Reading a nanobody interface with a bacterial RelE/StbE toxin

The target is a bacterial mRNA interferase toxin of the RelE/StbE family, part of a type II toxin-antitoxin system. The site is a mostly helical surface bordered by a strand, where hydrophobic side chains lie among charged and polar ones.

Target sequence, which may be one domain of the protein: MARYTLDIKPSARKELERLSDKLLANLVSRIDGLVVSPRPSACKKLRGYKDLWRIRFGDHRIVYIIDDDHKTVSVTRIAHRRDVYEQ

Starting nanobody: DVQLVESGGGLVQPGGSLRLSCAASGFTLRDALNGWFRQAPGKEREFIGAIRKGSDTTRYEVSEKGRFTISRDNSKNTLYLQMNSLRPEDTAVYYCAAIYFGGSRGFASYWGQGTLVTVSS

Predicted complex (target, then binder):
Amino acid sequence: MARYTLDIKPSARKELERLSDKLLANLVSRIDGLVVSPRPSACKKLRGYKDLWRIRFGDHRIVYIIDDDHKTVSVTRIAHRRDVYEQ
Amino acid sequence: DVQLVESGGGLVQPGGSLRLSCAASGFTLRDALNGWFRQAPGKEREFIGAIRKGSDTTRYEVSEKGRFTISRDNSKNTLYLQMNSLRPEDTAVYYCAAIYFGGSRGFASYWGQGTLVTVSS
């Protein structure tokens, strides 16, 4: 069955590793779903280079790039909705 | 060769209980984050709970207001989901997952094929 290849960039990987088990499991489930459906109904396209997209989960956003020609989804950031205190 | 096999699904009446099993082969469950998910028809996959990777911790993530309990038997390399006080809205295909995160190989997730739970009169 043809599916997209998932690439989690180093910065996104480090951000995921710091999350609680519950939040990590939920976000990984959302990320894994992108390899089957890279543009789920909750996604939004962001202005910028390289076909940048995001989906939200709680106070976090998964920022990713879709490459349809090579069938690759590249997760670039797991960002908190607001840069309030965690810096 | 990595494999996760869920079992224990079936038809159960409202108020009933069911215990799901997830047997792993080709890897050690303790080395990954182990979780249960479910997906009802036409809905997105829903996280139920997880147990943290690690040798000595059997940690429960209780969801659904205390009706569901997750446990792991490391000697049998098997993850369990105990479901009590079942309701028709719990009807779904239930999946176990092992989620590797980090390391030189990067992200990897493994999923079973699922076991159907139907809660109906």

Nothing here is measured in a lab: both the structures and the verdict on each substitution are computed predictions. Residues are numbered sequentially along each chain, not by an antibody scheme.

At the start, the binder's L33 in CDR1 rests on target L24, and its R52 in CDR2 forms a salt bridge with target D21. In CDR3, F101 covers target R13, L16, E17 and L24, while F107 lies against target L6, I8 and V28. The binder's framework also takes part, with F37 and F47 meeting the helix around target A25. Each trial modifies the working design, meaning the best so far, and is compared with it.

Trial 1. Q: What happens with R52→S in CDR2 and F107→Y in CDR3? A: The pair scores far above the start and becomes the working design. Serine replaces the salt bridge to target D21 with a hydrogen bond. Tyrosine stays on target I8 and V28, leaves target L6 and gains a hydrogen bond to target D32. Binder E61 also forms a salt bridge with target K22, and binder I99 reaches target A25. Since the substitutions arrive together, neither can claim the gain alone.

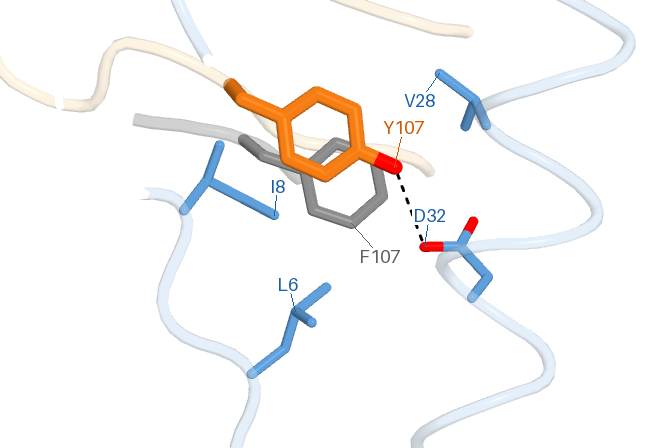
F107→Y, with the old side chain in gray, the new one in orange and target L6, I8, V28 and D32 in blue. Throughout, dashed lines are the polar contacts of just the one model drawn; the discussion ignores those that don't recur across predictions.

Trial 2. Q: How does L33→I in CDR1 fare? A: It scores below the working design, so leucine stays. Both side chains touch target D21 and L24, leaving the drop unexplained by contacts. Isoleucine branches closer to the backbone, which may suit this loop less well.

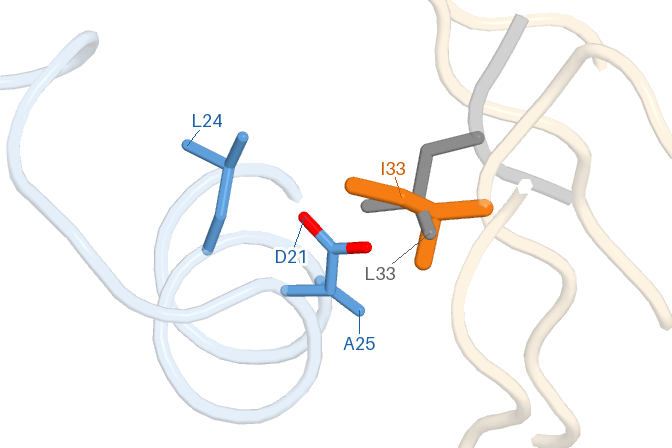
L33→I beside target D21, L24 and A25.

Trial 3. Q: What follows from S52→K in CDR2 together with Y107→I in CDR3? A: The modelled interface deteriorates sharply, and neither is kept. In the working design, serine hydrogen-bonds to target D21, while tyrosine lies on target I8 and V28 and bonds to target D32. The variant cannot be placed reliably on the target, so what replaces those contacts is unknown.

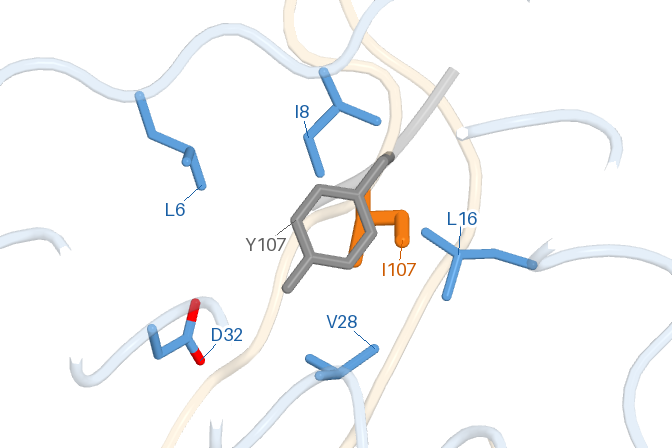
Y107→I with target L6, I8, L16, V28 and D32.

Trial 4. Q: And S52→K by itself? A: This is expected to hurt, and serine stays. Lysine leans on target D21 without keeping the hydrogen bond or forming a salt bridge, despite their opposite charges. Binder F37 and F47 also lose touch with target S29 and N26, respectively. The drop is smaller than in trial 3, suggesting that Y107→I adds damage of its own there.

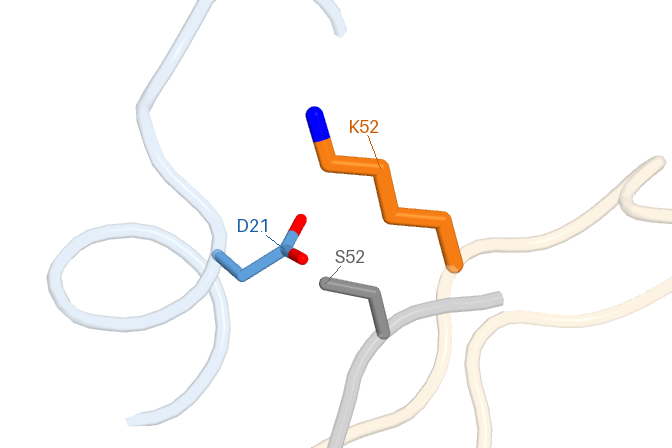
S52→K next to target D21.

Trial 5. Q: What does L33→W do in CDR1? A: It scores about level with the working design, which keeps leucine. Tryptophan still covers target D21 and L24 and adds a hydrogen bond to that aspartate, which binder F47 and A50 now touch too. However, binder S52 loses its own bond there, and framework contacts with target S29 and N26 slip away. The gains and losses may simply cancel.

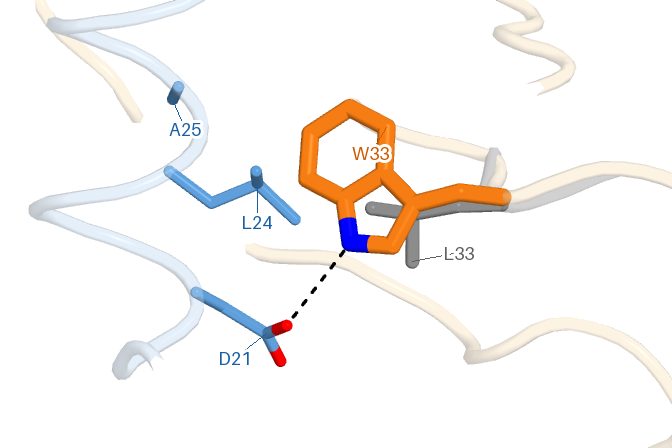
L33→W near target D21, L24 and A25, with the old binder laid onto the new pose.

Trial 6. Q: How does S109→Y, late in CDR3, compare? A: It scores below the working design and is set aside. Tyrosine preserves the hydrogen bond to target D32 and adds packing against target L6, V28 and D32. These richer contacts do not explain the decline, though fitting a large ring here may strain the loop.

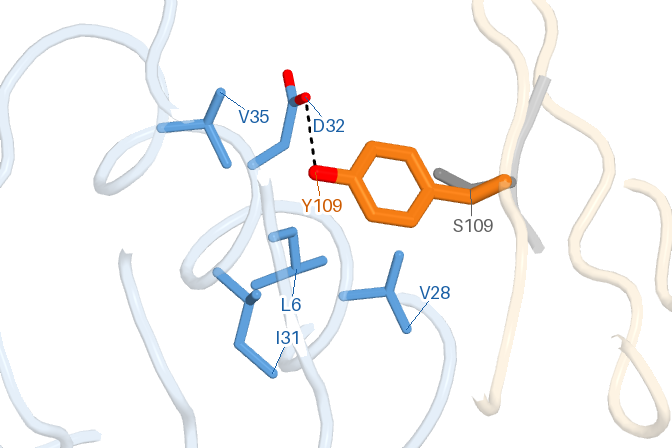
S109→Y among target L6, V28, I31, D32 and V35.

Trial 7. Q: What comes of reversing a CDR3 charge with R105→E? A: The modelled interface improves, and E105 joins the working design. Arginine only grazes target R13, and glutamate has no lasting contact with the target. Elsewhere, binder R45 gains a hydrogen bond to target S29 and a salt bridge with target D32, while binder S109 loses its bond to that aspartate. Binder Y107 now reaches target R13. The benefit seems indirect, perhaps from removing a positive charge near the target's arginine.

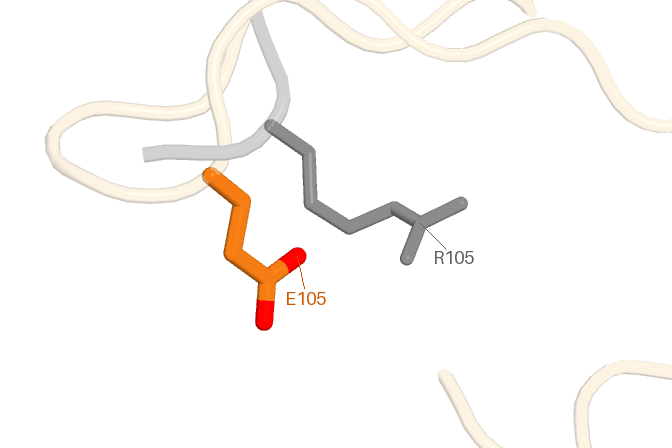
R105→E, with no target residue close enough to be drawn.

Trial 8. Q: What is the effect of S52→R in CDR2 plus F101→I in CDR3? A: Together they are expected to hurt, and neither is adopted. Arginine trades serine's hydrogen bond for a salt bridge with target D21 and a bond to the backbone of target L19. Isoleucine retains the ring's contacts with target R13, L16, E17 and L24. Among other shifts, binder E44 pairs with target R30, but binder R45 lets go of target S29 and D32. That loss may matter, though this trial cannot assign it to either substitution.

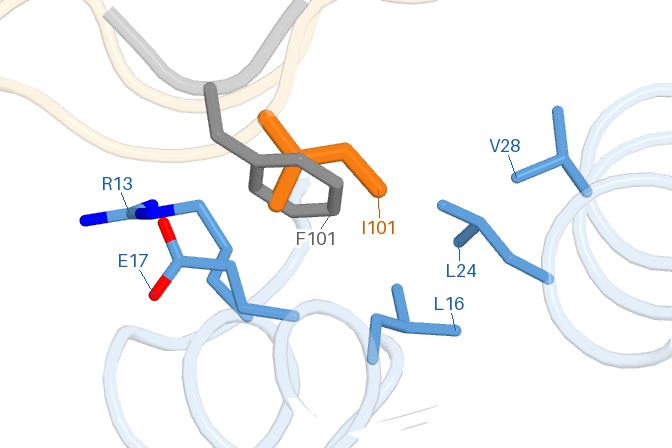
F101→I against target R13, L16, E17, L24 and V28.

Trial 9. Q: Where does F101→G in CDR3 leave the design? A: It scores below the working design and is dropped. Phenylalanine spans target R13, L16, E17 and L24, whereas glycine holds no consistent contact. A new salt bridge between binder E44 and target R30 apparently cannot make up for uncovering the target's leucines. Glycine may also loosen the loop.

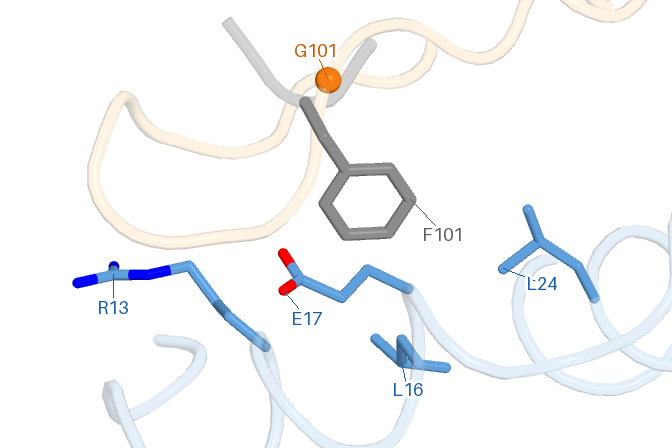
F101→G facing target R13, L16, E17 and L24.

Trial 10. Q: How do L33→H in CDR1 and Y107→R in CDR3 fare together? A: The modelled interface deteriorates, so both are discarded. The binder shifts on the target: histidine keeps target L24 but exchanges target D21 for E17, to which it hydrogen-bonds. Arginine leaves target I8, R13 and V28 to rest on target D32. Binder K53 gains a salt bridge with target E17, while binder R45 loses its links to target S29 and D32. A charge probably suits the tyrosine's largely hydrophobic seat poorly, but the two effects cannot be separated.

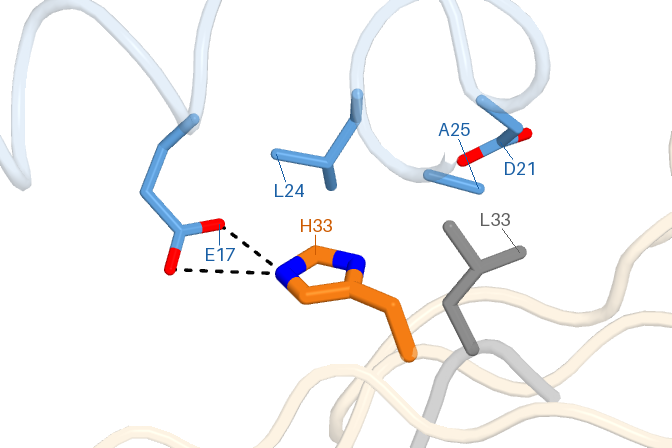
L33→H beside target E17, D21, L24 and A25.

Trial 11. Q: What about S109→F in CDR3? A: It scores far below the working design, and serine remains. Serine only brushes target V28, while phenylalanine settles on target L6, I8 and V28. Binder Y107 loses target V28, although it gains a bond to the backbone of target L6 and the backbone of binder G102 bonds to target E17. The two rings may be competing for the same patch.

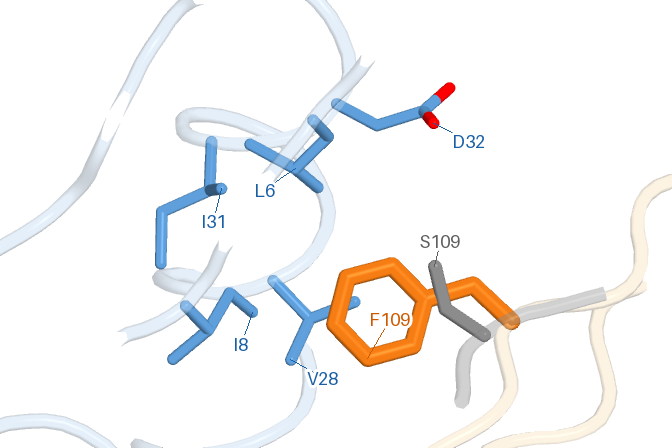
S109→F with target L6, I8, V28, I31 and D32.

Trial 12. Q: What does L33→F bring to CDR1? A: It is expected to hurt badly and is not kept. Leucine sits on target D21 and L24, but with phenylalanine no dependable arrangement of the complex emerges. Bulk alone is an inadequate explanation, because the larger tryptophan scores level in trial 5, albeit in an earlier working design.

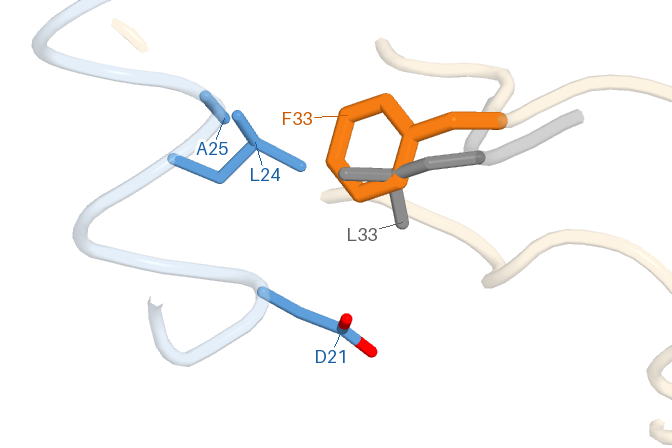
L33→F near target D21, L24 and A25.

Trial 13. Q: How does the design respond to S109→E in CDR3? A: The modelled interface deteriorates severely, so serine stays. Its light touch on target V28 has no readable counterpart, as the variant's placement is too uncertain. Repulsion from nearby target D32 is plausible. Since tyrosine and phenylalanine also do poorly, the broader inference is that this position prefers a small side chain.

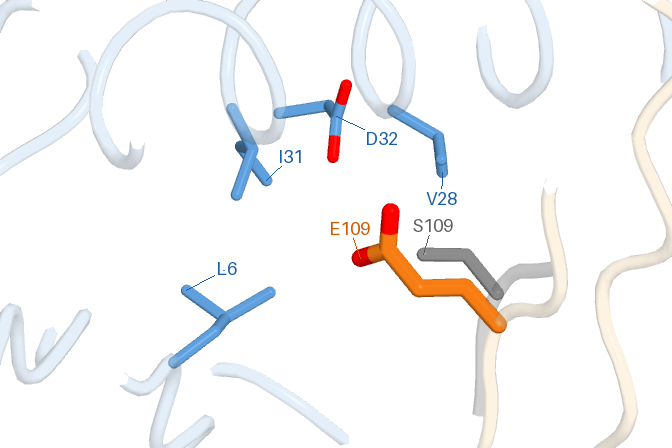
S109→E alongside target L6, V28, I31 and D32.

Trial 14. Q: What results from L33→V in CDR1 with Y107→F in CDR3? A: The pair scores below the working design and is not carried forward. The shorter valine still touches target D21 but no longer reaches target L24. Phenylalanine keeps target I8, R13 and V28 and adds target L16, while binder R45 loses its hydrogen bond to target S29. The lost leucine contact is a possible cause, though the pair alone cannot establish it.

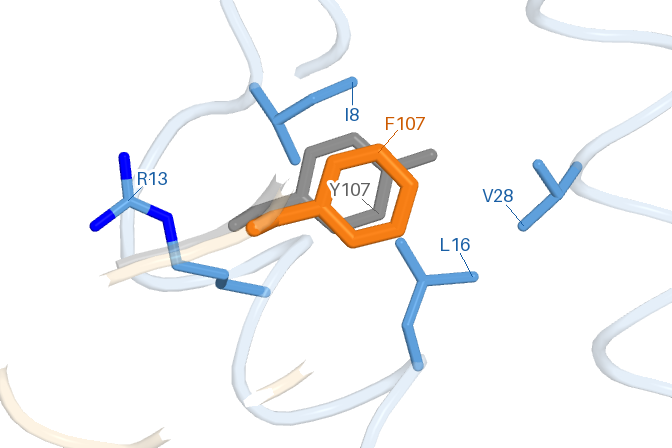
Y107→F against target I8, R13, L16 and V28.

Trial 15. Q: How does L33→I fare now that the binder carries E105? A: It scores far below the working design, and leucine is retained. Leucine's contacts with target D21 and L24 give way to a complex too uncertain to interpret. The direction matches trial 2, but the larger drop suggests that a substitution's cost depends on the rest of the binder.

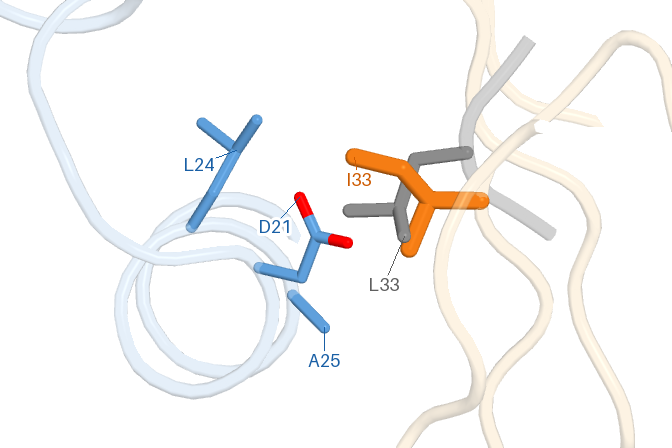
L33→I with target D21, L24 and A25.

Trial 16. Q: What does Y107→F do alone? A: The modelled interface is about as good as before, and tyrosine stays. Phenylalanine holds target I8, R13 and V28 and adds target L16, so the ring appears to matter more than the hydroxyl. This points to L33→V as the liability in trial 14. It also hints that R52→S drives the gain in trial 1, although the background differs.

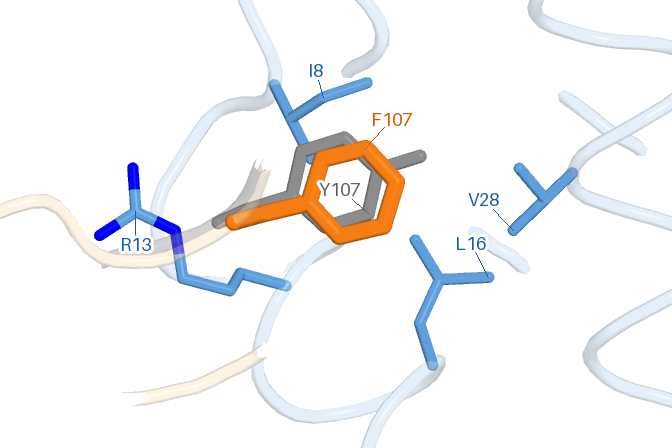
Y107→F among target I8, R13, L16 and V28.

Trial 17. Q: What happens with L33→D in CDR1? A: It is expected to hurt greatly, and the working design stands. No trustworthy pose is predicted, so new contacts cannot be read. Aspartate would put a negative charge where leucine meets acidic target D21 and hydrophobic target L24, probably a poor match for both.

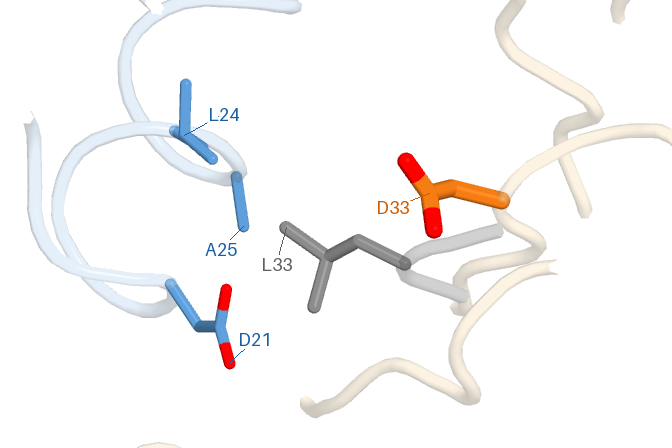
L33→D beside target D21, L24 and A25.

Trial 18. Q: How does F101→V in CDR3 compare? A: It scores above the working design and is carried forward. Valine keeps the contacts with target L16, E17 and L24 and gives up target R13. The contacts alone do not explain the gain. Read alongside glycine's result, it suggests that this patch needs hydrophobic cover and that a compact side chain supplies it more comfortably than a ring.

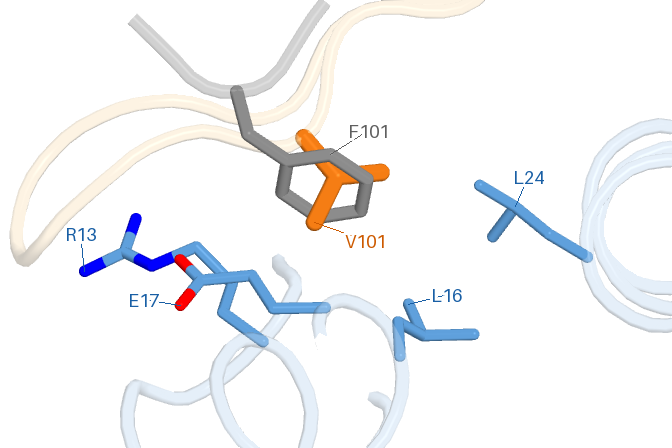
F101→V facing target R13, L16, E17 and L24.

Trial 19. Q: What follows from S52→T in CDR2 and I99→L in CDR3? A: The modelled interface deteriorates steeply, and neither is kept. Threonine preserves the hydrogen bond to target D21, while leucine holds target A25 and V28 but loses target L24. Binder Y107 and S109 gain hydrogen bonds to target D32, which loses its salt bridge with binder R45 and its packing with binder W111. Binder V101 also leaves target E17. Even conservative substitutions can apparently rearrange the interface, though neither is isolated here.

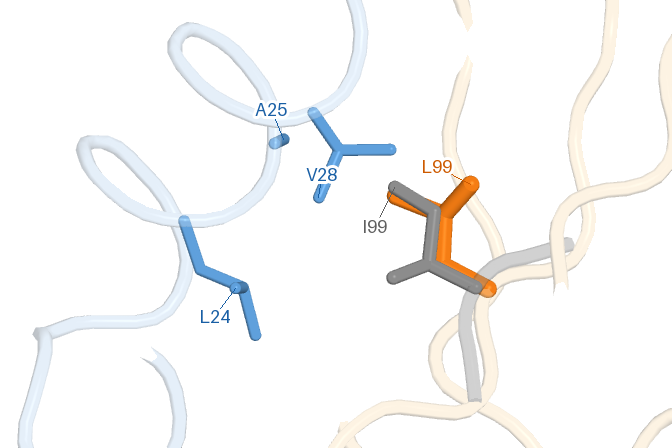
I99→L near target L24, A25 and V28.

The best design overall is the one from trial 18, carrying R52→S, F101→V, R105→E and F107→Y. It scores far above the start, and its interface is predicted with moderate confidence.

Final nanobody: DVQLVESGGGLVQPGGSLRLSCAASGFTLRDALNGWFRQAPGKEREFIGAISKGSDTTRYEVSEKGRFTISRDNSKNTLYLQMNSLRPEDTAVYYCAAIYVGGSEGYASYWGQGTLVTVSS

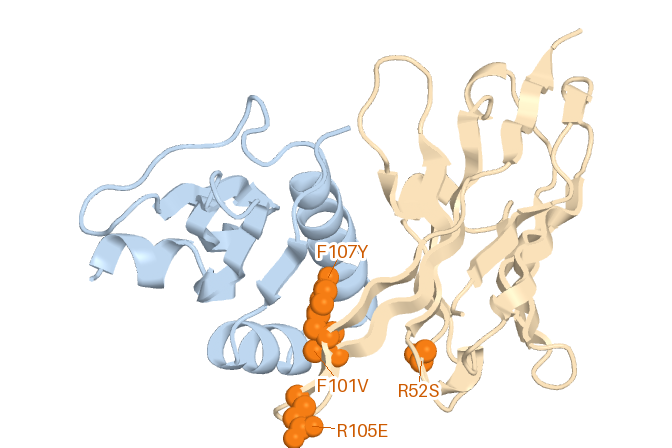
The whole final complex, with the target in pale blue, the binder in pale orange and the side chains that differ from the start as orange spheres.

For this target, the predictions favor a closely fitted hydrophobic center. Binder position 107 suits an aromatic ring, tyrosine or phenylalanine, over target I8 and V28 and their neighbors. Position 101 does best with a compact valine on target L16, E17 and L24. Leucine at position 33 covers target D21 and L24, with only tryptophan scoring level, and the retained isoleucine at position 99 spans target L24, A25 and V28.

Around that center, they favor serine at binder position 52 for a hydrogen bond to target D21, a small serine at 109, and glutamate over arginine at 105. The framework contributes too, although no trial substitutes it. Binder F37 and F47 lie along the helix around target A25, binder R45 and W111 engage target S29 and D32, and binder E61 pairs with target K22.

The predictions argue against isoleucine, valine, phenylalanine or aspartate at binder position 33, lysine and perhaps arginine at 52, glycine at 101, and large or acidic side chains at 109. Removing the ring at 107 also looks unfavorable, as does combining S52→T with I99→L, though that evidence comes only from paired substitutions.